The target is the bacterial large ribosomal subunit protein uL6.

Target sequence: MSRIGKMPIEISDKVEVNLSGNEIKVKGPLGELSYTFSDKVEVKKEDNSVIVTPLNEQANALWGTTRAIINNMIIGVSKGYKKTLEINGVGYKFEVSGNKLILSIGYSHKVEMQVPAGLKAELDEKLKNVLHISGIDKQLVGEFASKVRAKKKPEPYKGKGIKYSDEHIRRKAGKTGGK

Starting binder sequence: SADEEYVRMVERIWAEQKRVYYRALRENPDITEEELEDVLDDYYFEVDEAELTESYNRVFFTIMEILMDEFEEMQRQ

The predicted pose of the binder on its target:
Amino acid sequence: MSRIGKMPIEISDKVEVNLSGNEIKVKGPLGELSYTFSDKVEVKKEDNSVIVTPLNEQANALWGTTRAIINNMIIGVSKGYKKTLEINGVGYKFEVSGNKLILSIGYSHKVEMQVPAGLKAELDEKLKNVLHISGIDKQLVGEFASKVRAKKKPEPYKGKGIKYSDEHIRRKAGKTGGK
Amino acid sequence: SADEEYVRMVERIWAEQKRVYYRALRENPDITEEELEDVLDDYYFEVDEAELTESYNRVFFTIMEILMDEFEEMQRQ
């Protein structure tokens, strides 16, 4: 049995949720986000919860997706999101300068990427080949991380390139951080 | 209508990502979380750039995370 649409989304004490028509706005300690949802789902605020209800049987996929987006917004403005990348290879490195992420990935020139507004890119304090991308918008964090990885995807055999951090680190963070 | 177009987009992204997801599991029964995430991530760059709006990207990465969470849950059982 799917638990996605049945389970109320808990609103933490630090998060304010406002509904107006088909728009939801969430505000928390880290910032605010808004989202316009389909009129084929109903979104209600009850006590300290948000409840998403499909208005017909054909809305099941939409319902689960809408609930997930809203849940991610609430977590994002209160705790934030982080995606971690690892770079491997001789002479390969991440550098951060202001809003710029600078990649040394085997070309005769360095590759520069603009860090989007709302995101923060930081090198790990201990592991010099590890980059953390964080922000309140889960989609934007994931999208930027994906674009960084795409600049030099890992080689199958030797592991040179940019990869998402190993499953061990992500599993610990995901288990503890949110779900 | 704009709402109907949005709903069709959500349904299309689900169908396409599920196809990629189940194909990856079928072709590599011992696939790791990292390998599966790479497959779904690589699929993002096969999408026509004309479709990549802010709305599309939000739905795409939300569905990807739902599928990765389902994979993790399956691995624990």
């Amino acid at each position: 049995m799917s638990r996605i649409g049945k389970m109320p989304i808990e609103i933490s004490d630090k998060v304010e949720v406002n509904l107006s028509g088909n728009e939801i706005k969430v505000k928390g300690p880290l910032g605010e986000l808004s989202y316009t949802f389909s009129d084929k789902v109903e979104v209600k605020k009850e006590d300290n919860s948000v409840i998403v209800t499909p208005l017909n049987e054909q809305a099941n996929a939409l319902w689960g997706t809408t609930r997930a987006i809203i849940n991610n917004m609430i977590i994002g403005v209160s705790k934030g999101y982080k995606k971690t990348l690892e770079i491997n290879g001789v002479g390969y490195k991440f550098e951060v300068s202001g809003n710029k992420l600078i990649l040394s990935i085997g070309y005769s020139h360095k590759v520069e990427m603009q860090v989007p507004a709302g995101l923060k890119a930081e090198l790990d304090e201990k592991l010099k080949n590890v980059l953390h991308i964080s922000g309140i918008d889960k989609q934007l964090v994931g999208e930027f991380a994906s674009k960084v990885r795409a600049k030099k995807k890992p080689e199958p055999y030797k592991g040179k390139g940019i990869k998402y951090s190993d499953e061990h680190i992500r599993r610990k963070a995901g288990k503890t951080g949110g779900k | 209508s704009a709402d109907e177009e949005y709903v069709r987009m959500v349904e299309r992204i689900w169908a396409e990502q599920k196809r990629v997801y189940y194909r990856a599991l079928r072709e590599n029964p011992d696939i790791t979380e990292e390998e599966l995430e790479d497959v779904l991530d690589d699929y993002y760059f096969e999408v026509d750039e004309a479709e990549l709006t802010e709305s599309y990207n939000r739905v795409f990465f939300t569905i990807m995370e739902i599928l990765m969470d389902e994979f993790e849950e399956m691995q624990r059982q």

Nothing was tested at the bench, and all structures and effects on binding are model predictions.

## Step 1: D38F and F45L

Together, D38F and F45L are predicted to be neutral. In binder helix 2, F38 gives up the aspartate's salt bridge to target R149 but rests against that arginine and target Y164. L45 covers target S146 and A150, as the phenylalanine does. Nonpolar contact may offset the lost charge pair. The starting design remains the running best.

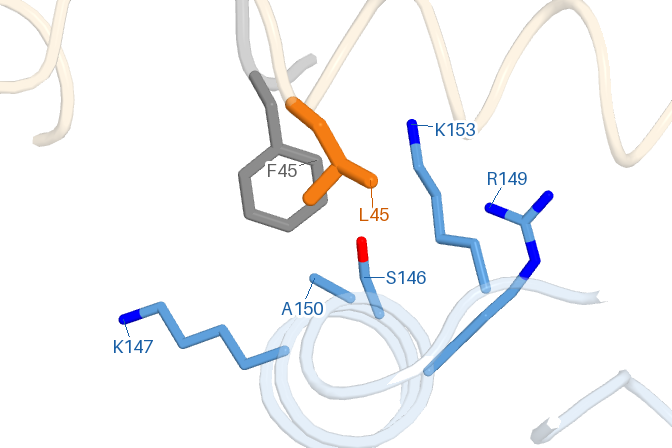
F45L near target S146, R149 and A150, with the old side chain gray, the new one orange and target residues blue. Here and below, any dashes link polar atoms that lie close in one sampled model; the discussion ignores those that don't recur across predictions.

## Step 2: D3T and R76Q

With D3T and R76Q, predicted affinity falls sharply. D3, in binder helix 1, hydrogen-bonds to target S38 and pairs with target K40, whereas the uncharged threonine only grazes this loop. In helix 3, Q76 removes a potentially repulsive contact with target K175 and finds no replacement. The lost aspartate contacts are a plausible cause, though the pair leaves this open. Both mutations are dropped.

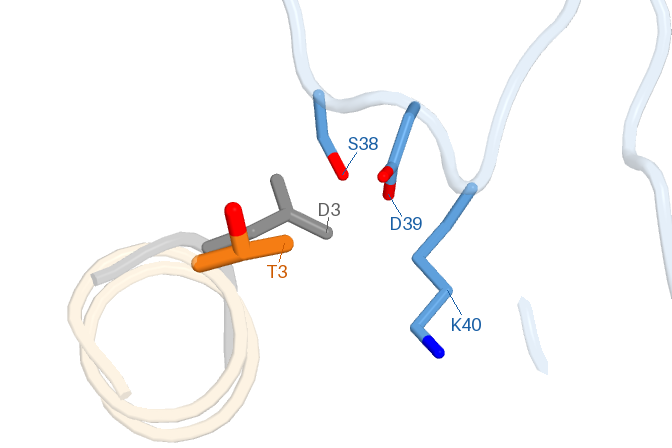
D3T beside target S38, D39 and K40.

## Step 3: E54V and R58Y

The combination of E54V and R58Y is computed to be highly unfavorable. Both lie in binder helix 3, where E54 only brushes target Q139 and V54 makes no lasting contact. R58 lies along target Y35, I69 and Q139; the tyrosine loses I69. A rigid ring may fit here less well than a long, flexible cation. Neither mutation is kept.

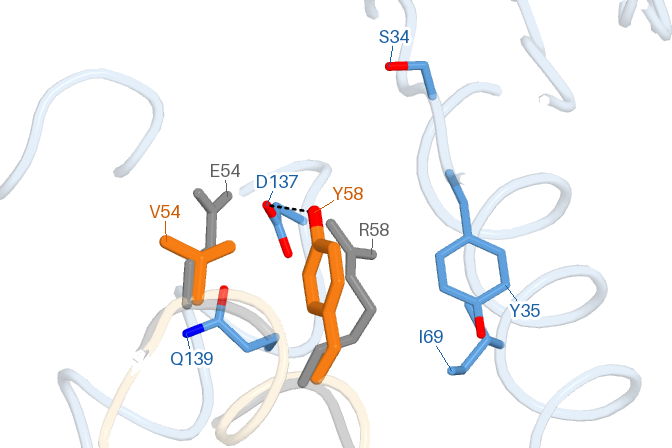
R58Y and E54V with target Y35, I69, D137 and Q139.

## Step 4: D3S

Predicted binding is weaker with D3S alone. The serine hydrogen-bonds to target D39 but loses the bond to target S38 and the salt bridge to target K40. Together with step 2, this suggests that the carboxylate is useful despite the acidic D39 nearby. The binder retains D3.

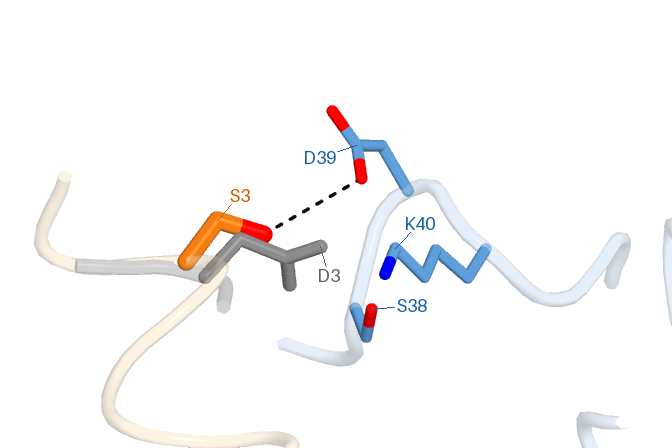
D3S next to target S38, D39 and K40.

## Step 5: R58E and E65N

The variant carrying R58E and E65N ranks far lower. The model cannot place it reliably, so its contacts are unknown. In the running best, binder R58 lies against target Y35, I69 and Q139, and binder E65 against target K138. Reversing the charge at 58 near target D137 and neutralizing it at 65 could both be costly. The pair is discarded.

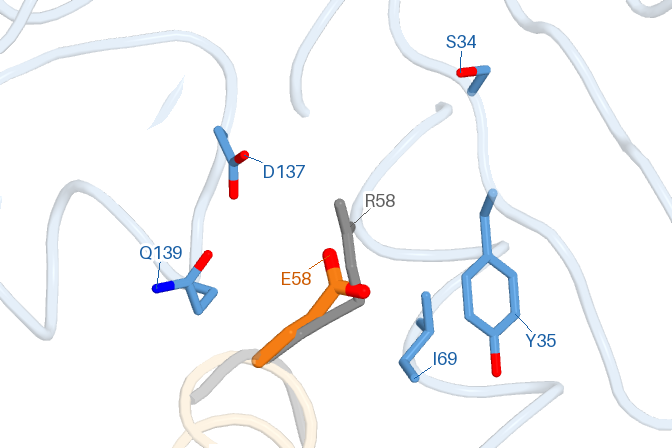
R58E, laid onto the earlier design's pose, with target Y35, I69, D137 and Q139.

## Step 6: R58L and E65D

R58L with E65D is predicted to be strongly deleterious, and the binding mode is again uncertain. Leucine offers nonpolar surface without arginine's reach or charge, while aspartate keeps the charge at 65 on a shorter arm that may miss target K138. Either could explain the result, and neither is carried forward.

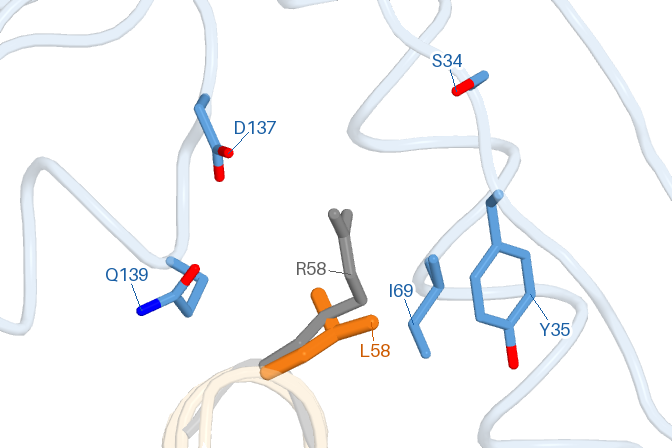
R58L, overlaid on the earlier design's pose, among target S34, Y35, I69 and D137.

## Step 7: Y44T and I63H

Predicted affinity falls with Y44T and I63H. In binder helix 2, T44 loses the tyrosine's light touch on target E143 and S146. In helix 3, H63 hydrogen-bonds to target T65, which the isoleucine only skims, but binder W14 loses its own bond to that threonine. The histidine may simply displace an existing partner. Binder F45 also loses contact with target S146. The running best is unchanged.

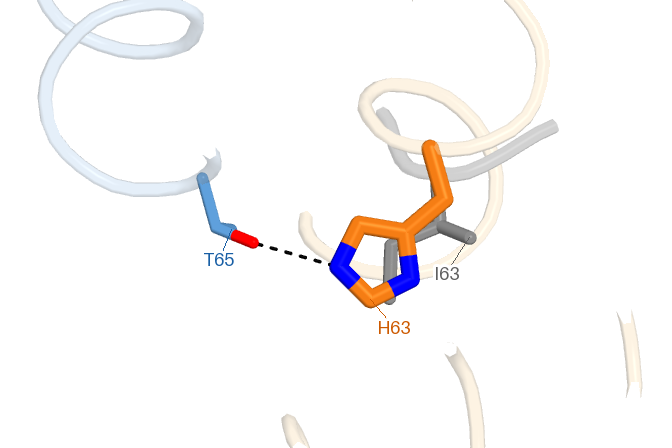
I63H beside target T65.

## Step 8: E54Q

E54Q is predicted to be beneficial. The glutamate has only marginal contact with target Q139, and the glutamine has no persistent partner. Elsewhere, binder F61 gains contact with target Q139, while binder E34 loses its salt bridge to target K163. These shifts do not clearly explain the gain, although removing a negative charge in the vicinity of target D137 may help. This variant becomes the running best.

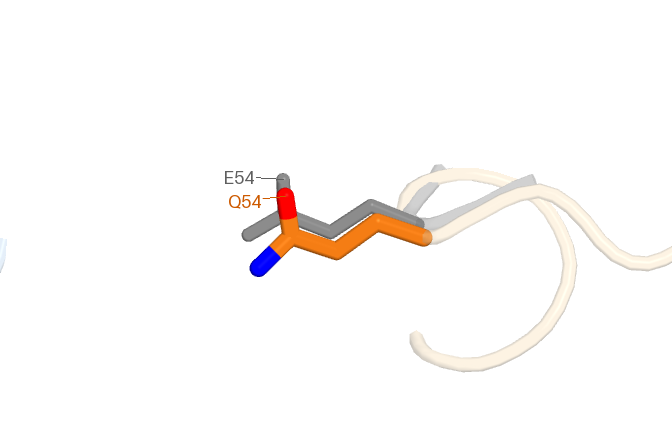
E54Q, with no target residue close enough to be drawn.

## Step 9: T62L and I63F

Introducing T62L and I63F makes predicted binding much weaker, and no dependable pose emerges. Binder T62 nestles against target T65, A68 and I69 and hydrogen-bonds to target Q139, with I63 at the edge of this patch. Leucine lacks the hydroxyl, and both replacements add bulk that may crowd the target helix. Neither is retained.

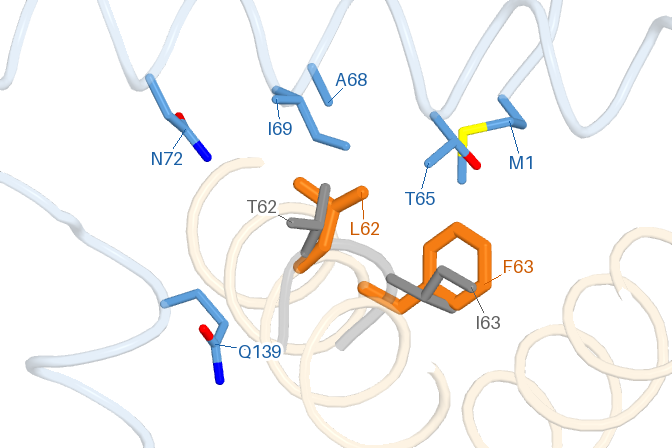
T62L and I63F with target T65, A68, I69 and Q139.

## Step 10: E72W

E72W leaves predicted affinity about the same. Late in binder helix 3, the tryptophan leans against target R171, which the glutamate scarcely reaches. Aromatic rings often pair well with arginine, but this peripheral contact appears to add little. The binder keeps E72.

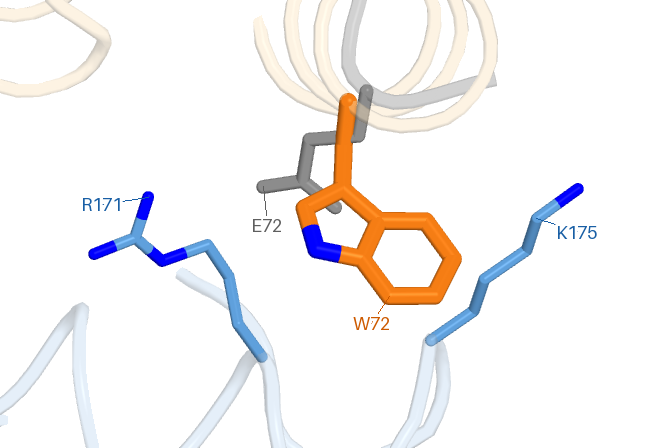
E72W near target R171 and K175.

## Step 11: E34D

The mutation E34D is computed to be neutral. In the running best, E34 of binder helix 2 has no stable partner, and the shorter aspartate only brushes target H168. With the charge preserved and little contact at stake, the lack of effect is reasonable. The mutation is not adopted.

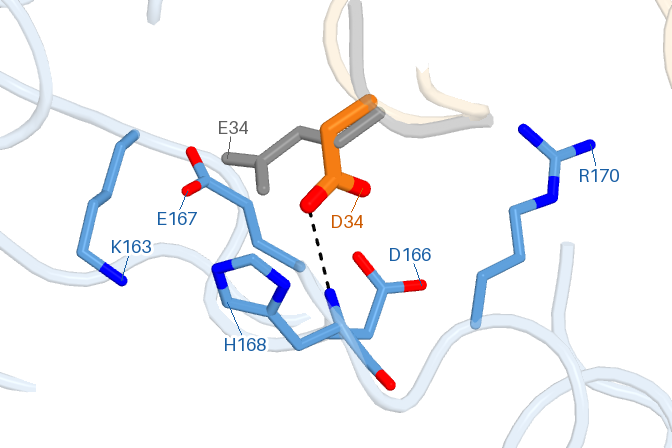
E34D with target K163, E167, H168 and R170.

## Step 12: E16N and D41T

With E16N and D41T, predicted affinity rises. Position 16, in binder helix 1, stays clear of the target. In helix 2, T41 gives up hydrogen bonds to target S146 and Y164 and a salt bridge to target R149, keeping only a faint touch on S146.

Around it, binder E35 now pairs with target R170, binder D38 pairs with target K153, and binder Y44 hydrogen-bonds to target E143. Salt bridges from binder E37 to target K83 and binder D42 to target R149 disappear. Helix 2 may be settling into a better arrangement, but neither mutation can be credited alone. Both enter the running best.

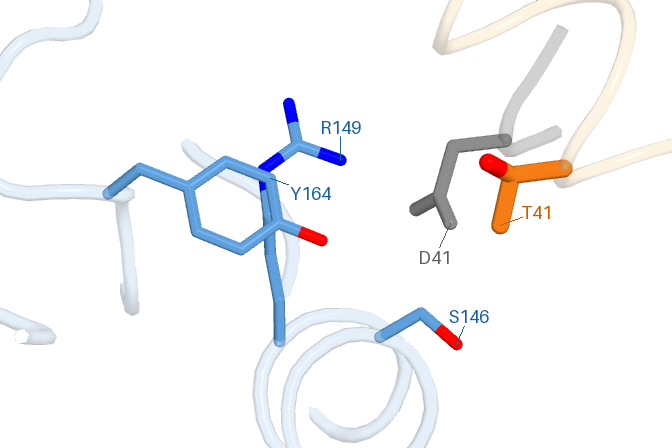
D41T facing target S146, R149 and Y164.

## Step 13: Y6F and R58D

Y6F together with R58D ranks much lower and cannot be positioned with confidence. In the running best, binder Y6 hydrogen-bonds to target Y35 through a hydroxyl that phenylalanine lacks. Binder R58 now bonds to the backbone of target S34 and pairs with target D137, which an aspartate would be expected to repel. Both losses may contribute, and the pair is dropped.

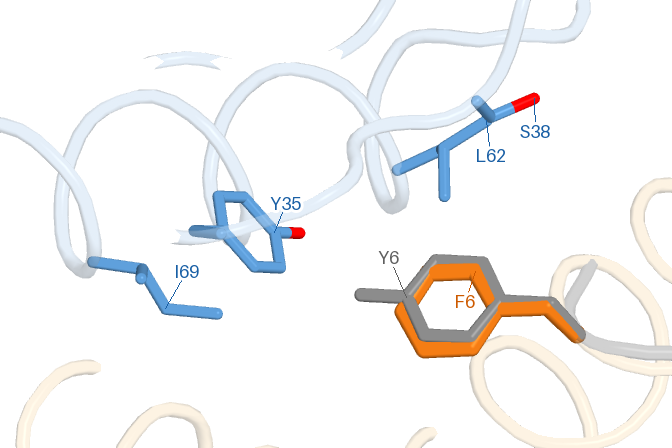
Y6F, superposed on the earlier design's pose, with target Y35, S38, L62 and I69.

## Step 14: E34Q and N57R

E34Q and N57R are jointly computed to be favorable. Binder E34 lies against the similarly charged target E167, and the neutral glutamine extends that contact to target R149 and Y164. In binder helix 3, R57 turns a hydrogen bond with target E143 into a salt bridge, despite the positive target K147 nearby. Binder D38 loses its pairing with target K153. Better charge matching at either mutated site could account for the gain. Both mutations join the running best.

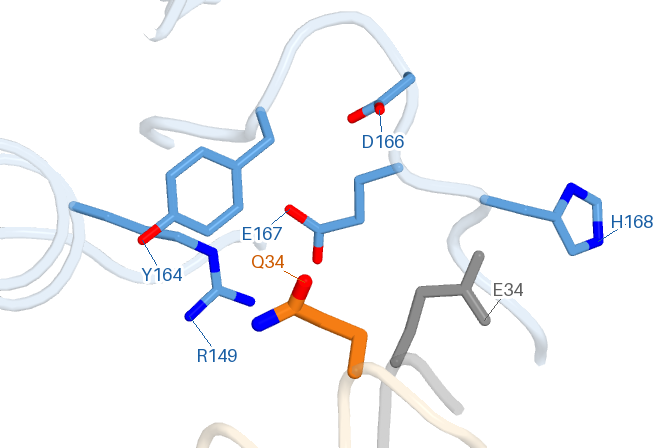
E34Q among target R149, Y164 and E167.

## Step 15: E35K

Predicted binding is essentially unchanged by E35K. The lysine, in binder helix 2, forfeits the salt bridge to target R170, and the backbone bond from binder D30 to that arginine also goes. Binder T41 gains contact with target S146. The R170 contacts appear dispensable, but the mutation offers no advantage and is left out.

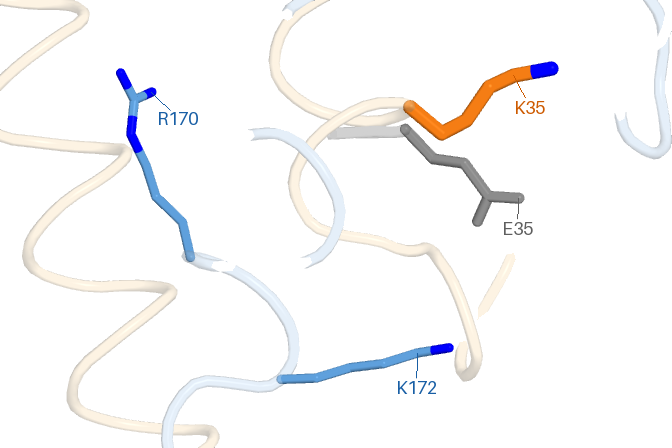
E35K near target R170 and K172.

## What the predictions favor

The best design is the one from step 14, carrying E16N, E34Q, D41T, E54Q and N57R. It ranks far higher than the start, and its interface is modelled with confidence.

Final binder sequence: SADEEYVRMVERIWANQKRVYYRALRENPDITEQELEDVLTDYYFEVDEAELTQSYRRVFFTIMEILMDEFEEMQRQ

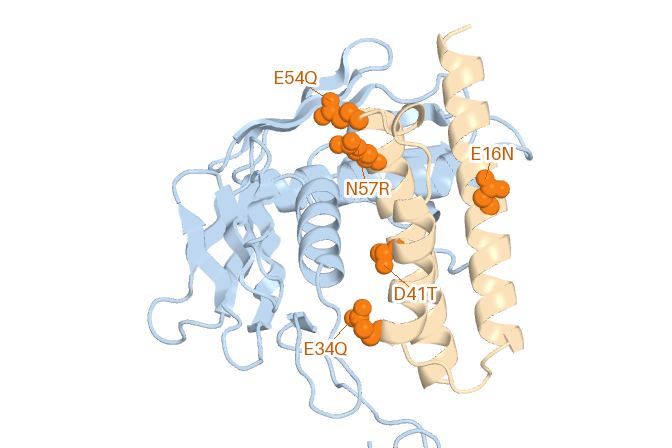
The final complex, with the target pale blue, the binder pale orange and side chains that differ from the start as orange spheres.

In binder helix 1, the predictions favor an aspartate at 3 for target S38 and K40, rather than a small neutral side chain. Aromatic residues able to hydrogen-bond serve at 6 and 14, meeting target Y35 and T65, respectively. V10, like W14, was never varied and covers target L62.

Helix 3 appears to form the core. It calls for a long cation at 58, reaching target S34, Y35 and I69, a compact residue at 62 against target A68 and I69, and a glutamate at 65 for target K138. Every variant altering these positions ranks far lower, though each carries a second mutation. The untested F61 and I66 add nonpolar contact, and histidine or phenylalanine at 63 appears only in lower-ranked pairs.

Around this core, the predictions favor glutamine over glutamate at binder 54 and, as parts of pairs, glutamine at 34, threonine at 41 and arginine at 57 opposite target E143. Helix 2 is more tolerant, presenting a hydrophobic side chain at 45 to target A150 and acids at 38 and 42 to target R149 and K153. The changes to avoid are removing the charge at 3, replacing R58 and adding bulk at 62 and 63.